A tryptophan in a loop of the target, a DUF1540 domain-containing protein from Clostridium, lay at the centre of the site, surrounded by both chains of an antibody Fv.

Target: MAKLNCSVKNCTNNYDSYCCINEIKVVGAQASASEATCCENFQESEDAFTNNIQTPNINLSINCEATNCNHNSNCTCEADYVDINGAWAYECGETKCSSFSCK

Starting Fv: VH: QVQLVQSGAEVKKPGASVKVSCKAFGYTFTSYPIHWVRQAPGQGLEWVGWISTKSGKTNYAQKFQGRVTMTRDTSISTAYMELSRLRSDDTAVYYCARGDDQIDALDIWGQGTMVTVSS VL: DIQMTQSPSSVSASVGDRVTIACRASESILTYLNWYQQRPGKAPQLLIYAASSLYSGVPSRFSGSGSGTDFTLTINSLQPEDFATYYCQQYKSYAVTFGGGTKLEIK

The two are predicted to dock like this:
Amino acid sequence: MAKLNCSVKNCTNNYDSYCCINEIKVVGAQASASEATCCENFQESEDAFTNNIQTPNINLSINCEATNCNHNSNCTCEADYVDINGAWAYECGETKCSSFSCK
Amino acid sequence: QVQLVQSGAEVKKPGASVKVSCKAFGYTFTSYPIHWVRQAPGQGLEWVGWISTKSGKTNYAQKFQGRVTMTRDTSISTAYMELSRLRSDDTAVYYCARGDDQIDALDIWGQGTMVTVSS
Amino acid sequence: DIQMTQSPSSVSASVGDRVTIACRASESILTYLNWYQQRPGKAPQLLIYAASSLYSGVPSRFSGSGSGTDFTLTINSLQPEDFATYYCQQYKSYAVTFGGGTKLEIK
């Protein structure tokens, strides 16, 4: 479980920097830097900045394919805090795990 | 060597259109969105909008909705901003800037393009 | 839109001084705030991102702090090259907005 801060305001799951689903997946199995990662669960919102999901999560489970990350243990993120960036994203590939730390 | 190079200064009459180009060098153009920001003489910075260079999707500031069109040509790593129905208060320097999604900031800026609308 | 208010609009200071520039948001923007420096006749340059993180290559005399609605940029030991206008910028909302700028003049 990690505290998540997510700037991806064009995601249906985003509410005031929190994620409204309790489990996400970071992809990028070959990633050696943050830009090669992304949040698989990104879903573009029809209403910019509007999210009808009512239960933001302070903590959530983060599955992660990026095995080159120092925080990755058995495809699970063990960081206490995770930042997902992509304030101007329209696609999954425009989101990034900025907490990625290459081994 | 990472840089954005913009087209030259333009002088236009009211009612005309202007198209400013912004060519990227030294990085993968489709990996970063391009923002457009303008600055009237002696004034502050004003955001015009941005374009995803990968998808071509755009978001415009409300003030410019209906007058601005942003496009890109990925084969020559170039973004464009076209502003129509020009008015004298559109006189400004127009900047393109790269959005770095890792830090959510405008980390590389073009040199600016002066657009003068003579009344 | 989220309004960003900078103060002061201008400041005059001497080399070696400590200068603090304030930026206030009309509603909470968490830490979604950047600072830019614009030297006369030049394009803006990124100084600080995420309210307090120093951009690569920026001298350590620059620092940012704050969260929510109140933010500061501090320049310790002012240098002649710091003569410029400084802008804050929020990205919490879809519509990016900038502060009105603070012009720093060196005596």

No experiment stands behind these structures or outcomes; all are predictions. Numbering runs sequentially along each chain.

That tryptophan, target W88, touched heavy-chain H35, W50 and L106 and light-chain V96. Beside it, heavy-chain D104 hydrogen-bonded to target S7 and the backbone of target G86 and A87. Each variant was built on and compared with the reference, the best design so far.

## Variant 1

Heavy-chain S52→Y was predicted to bind far worse than the reference. This CDR-H2 serine had hydrogen-bonded to target E94. The variant could not be placed reliably, perhaps because the ring lacked room.

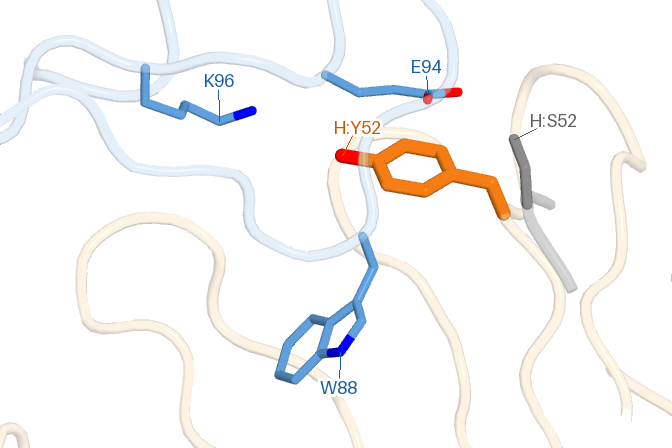
Heavy-chain S52→Y, old side chain gray and new orange, with target W88, E94 and K96 in blue. Throughout, dashed lines are the polar contacts of just the one model drawn; a bond that most other predictions lack is treated as absent in the text.

## Variant 2

With light-chain Y94→D, affinity was expected to decrease. The CDR-L3 tyrosine had rested against target K9 and N10, whereas aspartate only grazed K9 despite its opposite charge. Light-chain K92 also lost its salt bridge to target D16.

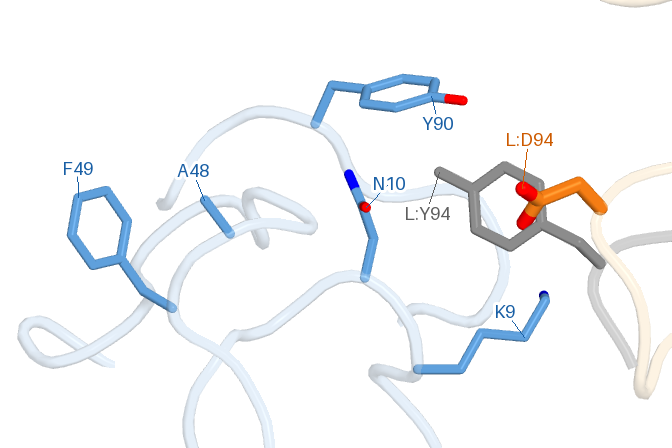
Light-chain Y94→D with target K9, N10 and Y90.

## Variant 3

Heavy-chain H35→K + K57→I + D104→R left the reference much the better predicted binder. The original residues had respectively touched target W88, paired with target E44 and hydrogen-bonded to the target loop. No dependable pose emerged, and no edit could be blamed alone.

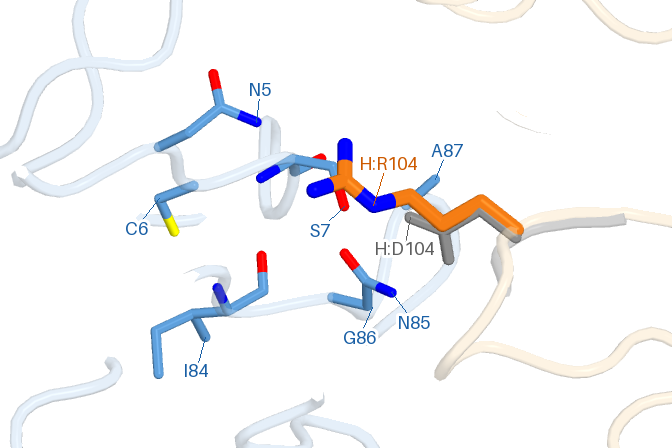
Heavy-chain D104→R, laid onto the reference pose, with target S7, G86 and A87.

## Variant 4

Set against the reference, heavy-chain Q102→T + light-chain Y32→L was inferior in modelled binding. The CDR-H3 threonine kept contact with target E35 and reached target K96. The CDR-L1 leucine, lacking a hydroxyl, lost hydrogen bonds to target N5 and C6, plausibly the costlier change.

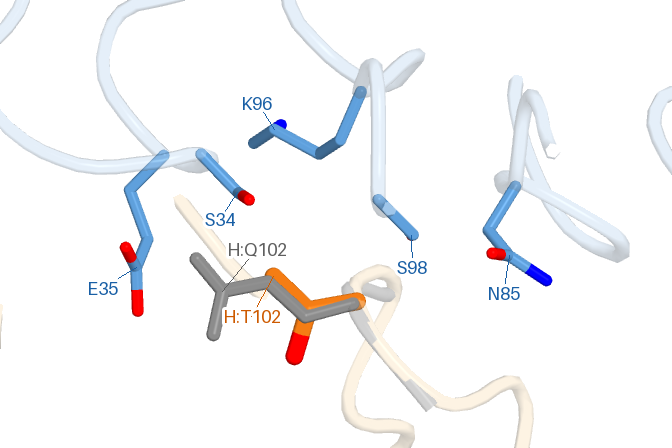
Heavy-chain Q102→T with target E35, K96 and S98.

## Variant 5

With heavy-chain D101→N + Q102→D, predicted affinity increased. In CDR-H3, the asparagine added a hydrogen bond to the backbone of target E94, and the aspartate made one to target S34. Shifting the negative charge along by one residue may have suited these partners. This became the reference.

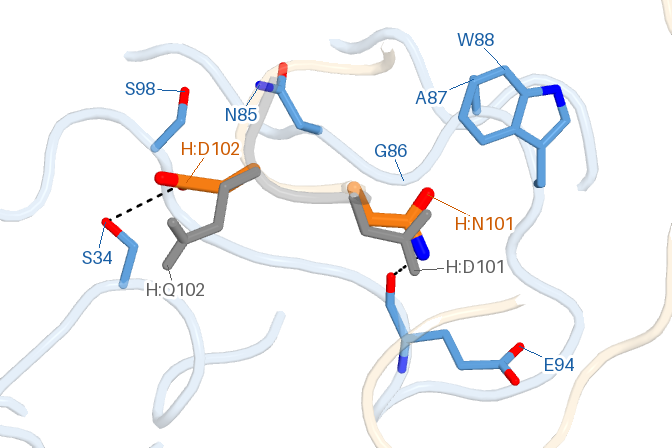
Heavy-chain D101→N + Q102→D with target S34, N85 and E94.

## Variant 6

Heavy-chain N101→D + D102→E left the reference far ahead in predicted binding. The hydrogen bond to target E94 vanished, and the longer glutamate lay near target E35. Both new acids thus faced target acids, suggesting repulsion.

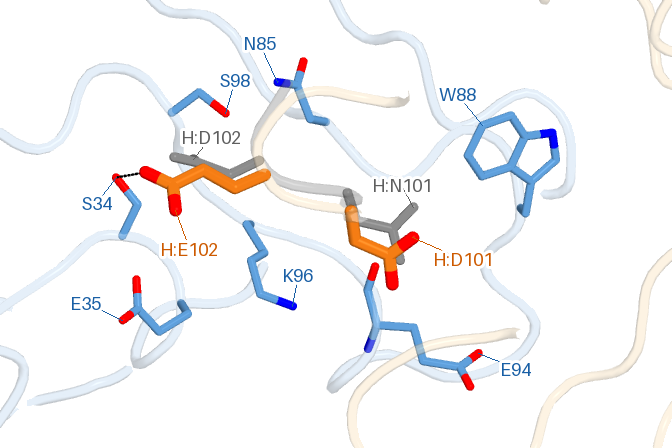
Heavy-chain N101→D + D102→E with target S34, E35 and E94.

## Variant 7

Heavy-chain P33→M + light-chain V96→Y was far inferior in computed binding. Both positions still touched target W88, but heavy-chain T58 lost its backbone hydrogen bond to target Y90. Two larger side chains may have crowded the tryptophan.

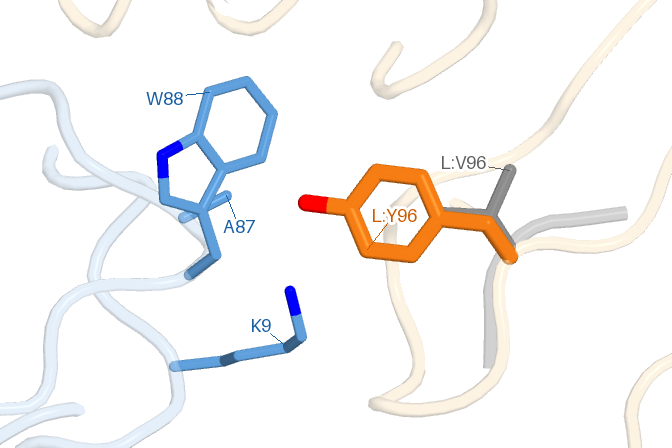
Light-chain V96→Y with target K9, A87 and W88.

## Variant 8

With heavy-chain P33→V + light-chain Y94→D, affinity was expected to stay about level, and the reference stood. Valine preserved the CDR-H1 contact with target W88, while aspartate again gave up packing against target K9 and N10. New hydrogen bonds from heavy-chain D102 to target S98 may have compensated.

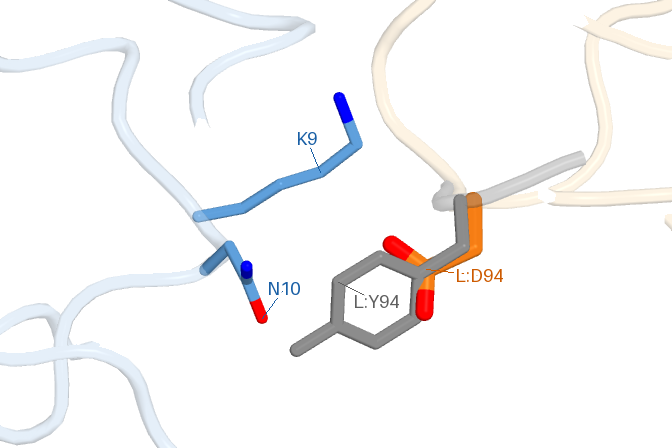
Light-chain Y94→D with target K9 and N10.

## Variant 9

Against heavy-chain K57→E + light-chain Y32→P + Y94→F, the reference remained by far the better predicted binder. With no trustworthy pose, the cause was uncertain. Glutamate reversed the charge facing target E44, proline removed a ring from target S7 and S17, and phenylalanine dropped a hydroxyl near target K9.

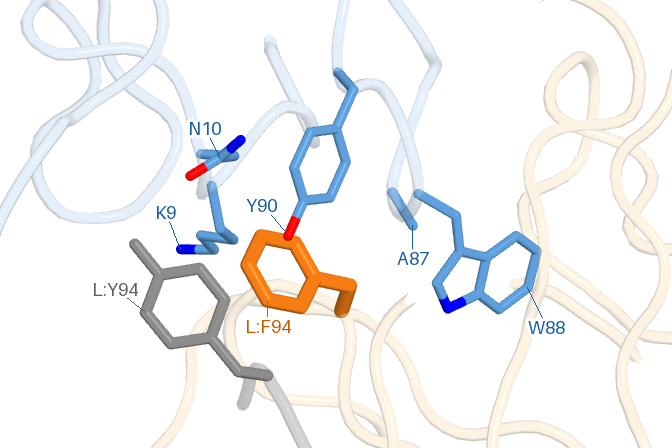
Light-chain Y94→F with target K9, N10 and W88.

## Variant 10

Heavy-chain Y32→G + light-chain V96→A was inferior in predicted binding. The CDR-H1 tyrosine had hydrogen-bonded to target E35, and the valine had touched target W88. Neither smaller replacement kept a lasting contact.

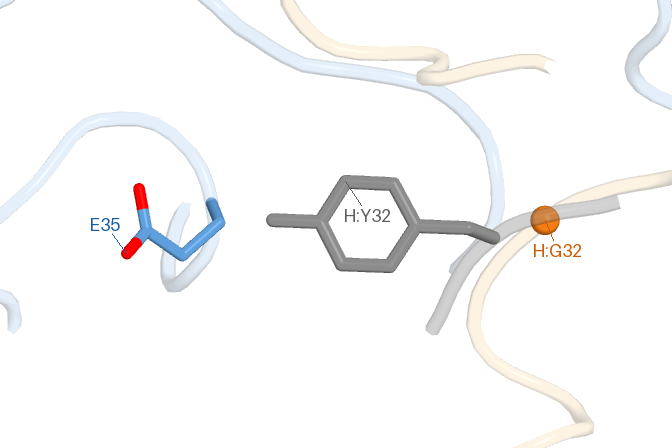
Heavy-chain Y32→G with target E35.

## Variant 11

With heavy-chain K54→R + light-chain Y32→K + S93→Y, modelled affinity fell sharply. Arginine reached target Y90, lysine paired with target D83, and the new tyrosine made only glancing contact. However, heavy-chain S52, D102 and D104 lost hydrogen bonds to target E94, S34 and S7, respectively. The new contacts apparently could not replace the old.

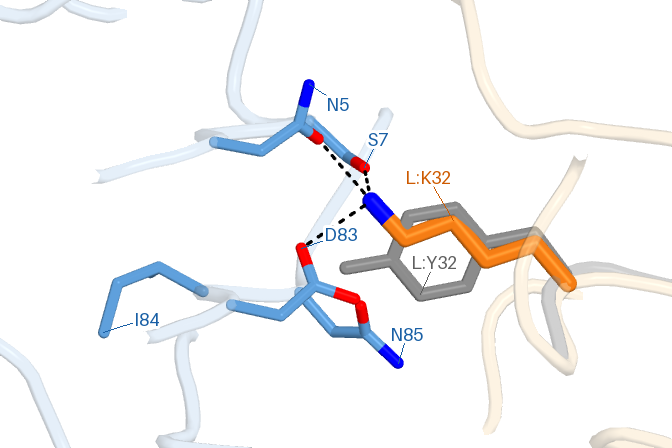
Light-chain Y32→K, with the old binder laid onto the new pose, beside target S7 and D83.

## Variant 12

Light-chain V96→D was predicted to outperform the reference, and replaced it. Valine had simply packed against target W88; aspartate hydrogen-bonded to it and formed a salt bridge with target K9. Tryptophan is largely hydrophobic, but its ring NH is a donor, so one carboxylate in CDR-L3 could plausibly satisfy both neighbours.

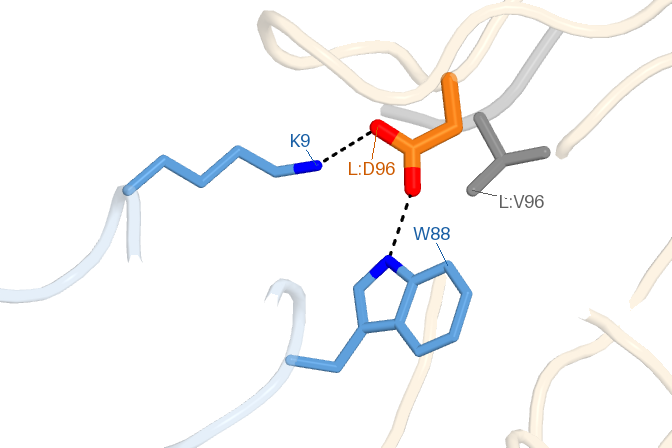
Light-chain V96→D with target K9 and W88.

## Variant 13

Heavy-chain W50→F + S55→T + A105→V was superior in computed binding and was carried forward. Phenylalanine kept CDR-H2 against target W88 and Y90, while threonine and valine, like their predecessors, only brushed the target. Heavy-chain D104 gained contact with target W88, though heavy-chain N101 lost its bond to target E94. The contacts did not clearly explain the gain.

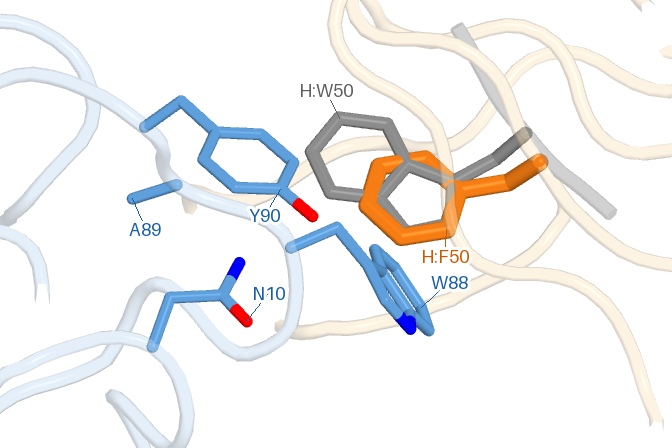
Heavy-chain W50→F with target W88, A89 and Y90.

## Variant 14

With heavy-chain K57→W + D104→F, affinity was expected to drop steeply. No reliable pose was found. These aromatics could reproduce neither lysine's salt bridge to target E44 nor aspartate's hydrogen bonds to target S7, G86 and A87.

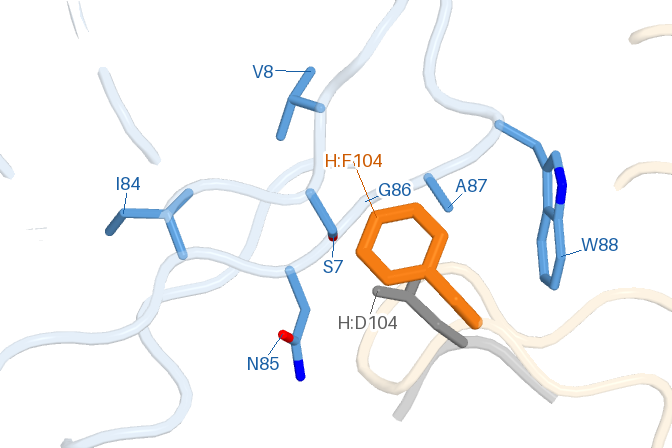
Heavy-chain D104→F, laid onto the reference pose, with target S7, G86 and A87.

## Variant 15

Heavy-chain F50→W + V105→A + light-chain D96→I left the reference much stronger in predicted binding. The two heavy-chain reversions kept similar contacts. Isoleucine, however, forfeited the polar bonds to target K9 and W88, probably contributing to the decline.

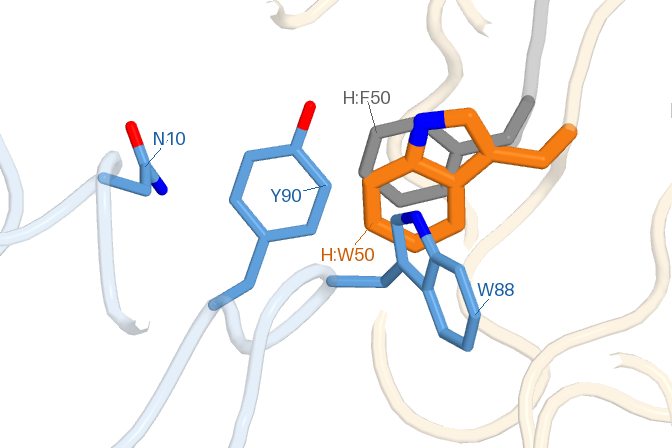
Heavy-chain F50→W with target N10, W88 and Y90.

## Variant 16

Heavy-chain T55→M + N101→L was about indistinguishable from the reference in modelled binding, and was not kept. Methionine settled against target Y90. Leucine exchanged hydrogen bonds to the backbone of target A87 and W88 for added packing against target A89 and E94, apparently an even trade overall.

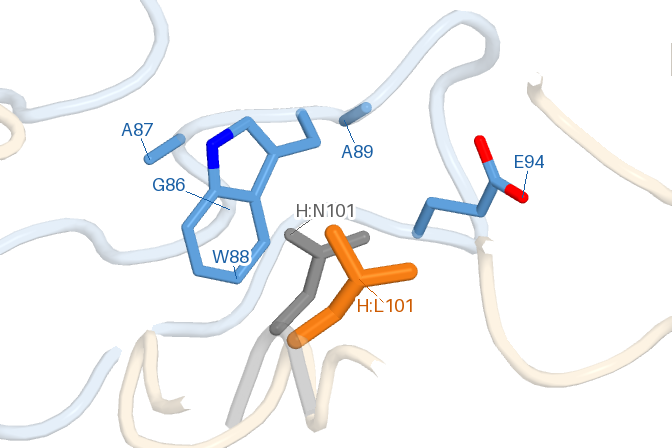
Heavy-chain N101→L with target G86, W88, A89 and E94.

## Variant 17

With heavy-chain F50→V + D104→M + V105→Y, predicted affinity decreased greatly, and no credible pose remained. The edits removed a ring from target W88 and Y90, took away the carboxylate holding the target loop, and added bulk nearby. Any could have contributed.

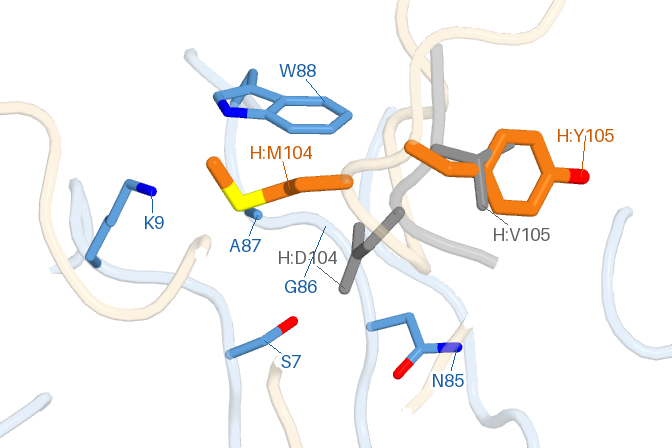
Heavy-chain D104→M + V105→Y, laid onto the reference pose, with target S7, A87 and W88.

## Variant 18

Against heavy-chain F50→W + N101→S + light-chain Y32→W, the reference was predicted to bind far better. Both tryptophans preserved packing, but the light-chain one lost hydrogen bonds to the backbone of target C6 and S7. Serine left target G86, A87 and W88 for target K96. Losing two holds on the backbone may have been too costly.

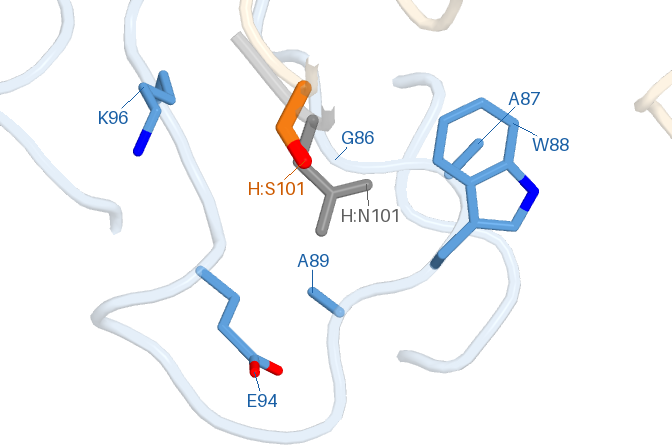
Heavy-chain N101→S with target A87, W88 and K96.

## The resulting design

Variant 13 was the best overall, with far better predicted binding than the start. It carried heavy-chain W50→F + S55→T + D101→N + Q102→D + A105→V and light-chain V96→D.

Final Fv: VH: QVQLVQSGAEVKKPGASVKVSCKAFGYTFTSYPIHWVRQAPGQGLEWVGFISTKTGKTNYAQKFQGRVTMTRDTSISTAYMELSRLRSDDTAVYYCARGDNDIDVLDIWGQGTMVTVSS VL: DIQMTQSPSSVSASVGDRVTIACRASESILTYLNWYQQRPGKAPQLLIYAASSLYSGVPSRFSGSGSGTDFTLTINSLQPEDFATYYCQQYKSYADTFGGGTKLEIK

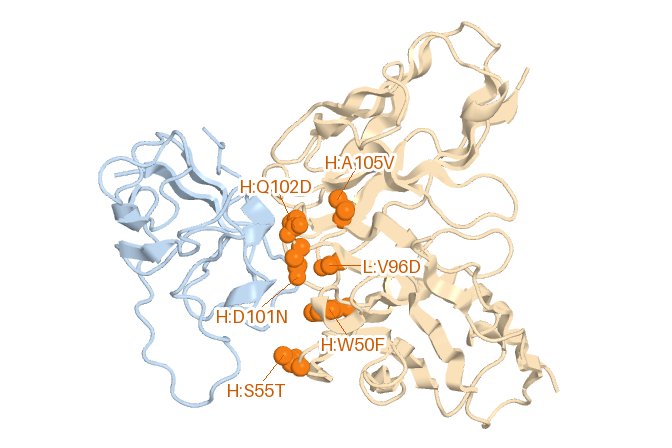
The final complex, target pale blue and binder pale orange, with side chains that differ from the start as orange spheres.

The predictions favored enclosing target W88 with heavy-chain P33, H35 and an aromatic F50, while light-chain D96 linked it to target K9. They also favored short polar residues in CDR-H3: heavy-chain D104 at the target loop's backbone, with N101 and D102 nearby, although leucine was tolerated at 101 in one combination. Around this core, they favored light-chain tyrosines at 32 and 94, against target S7 and K9, and a positive heavy-chain K57 facing target E44.

They disfavored tyrosine at heavy-chain 52, the acidic pair of heavy-chain D101 and E102, and joint enlargement of heavy-chain 33 and light-chain 96. Every replacement of heavy-chain K57, heavy-chain D104 or light-chain Y32 also came with weaker predicted binding, though always alongside other edits, so their separate contributions remained an inference.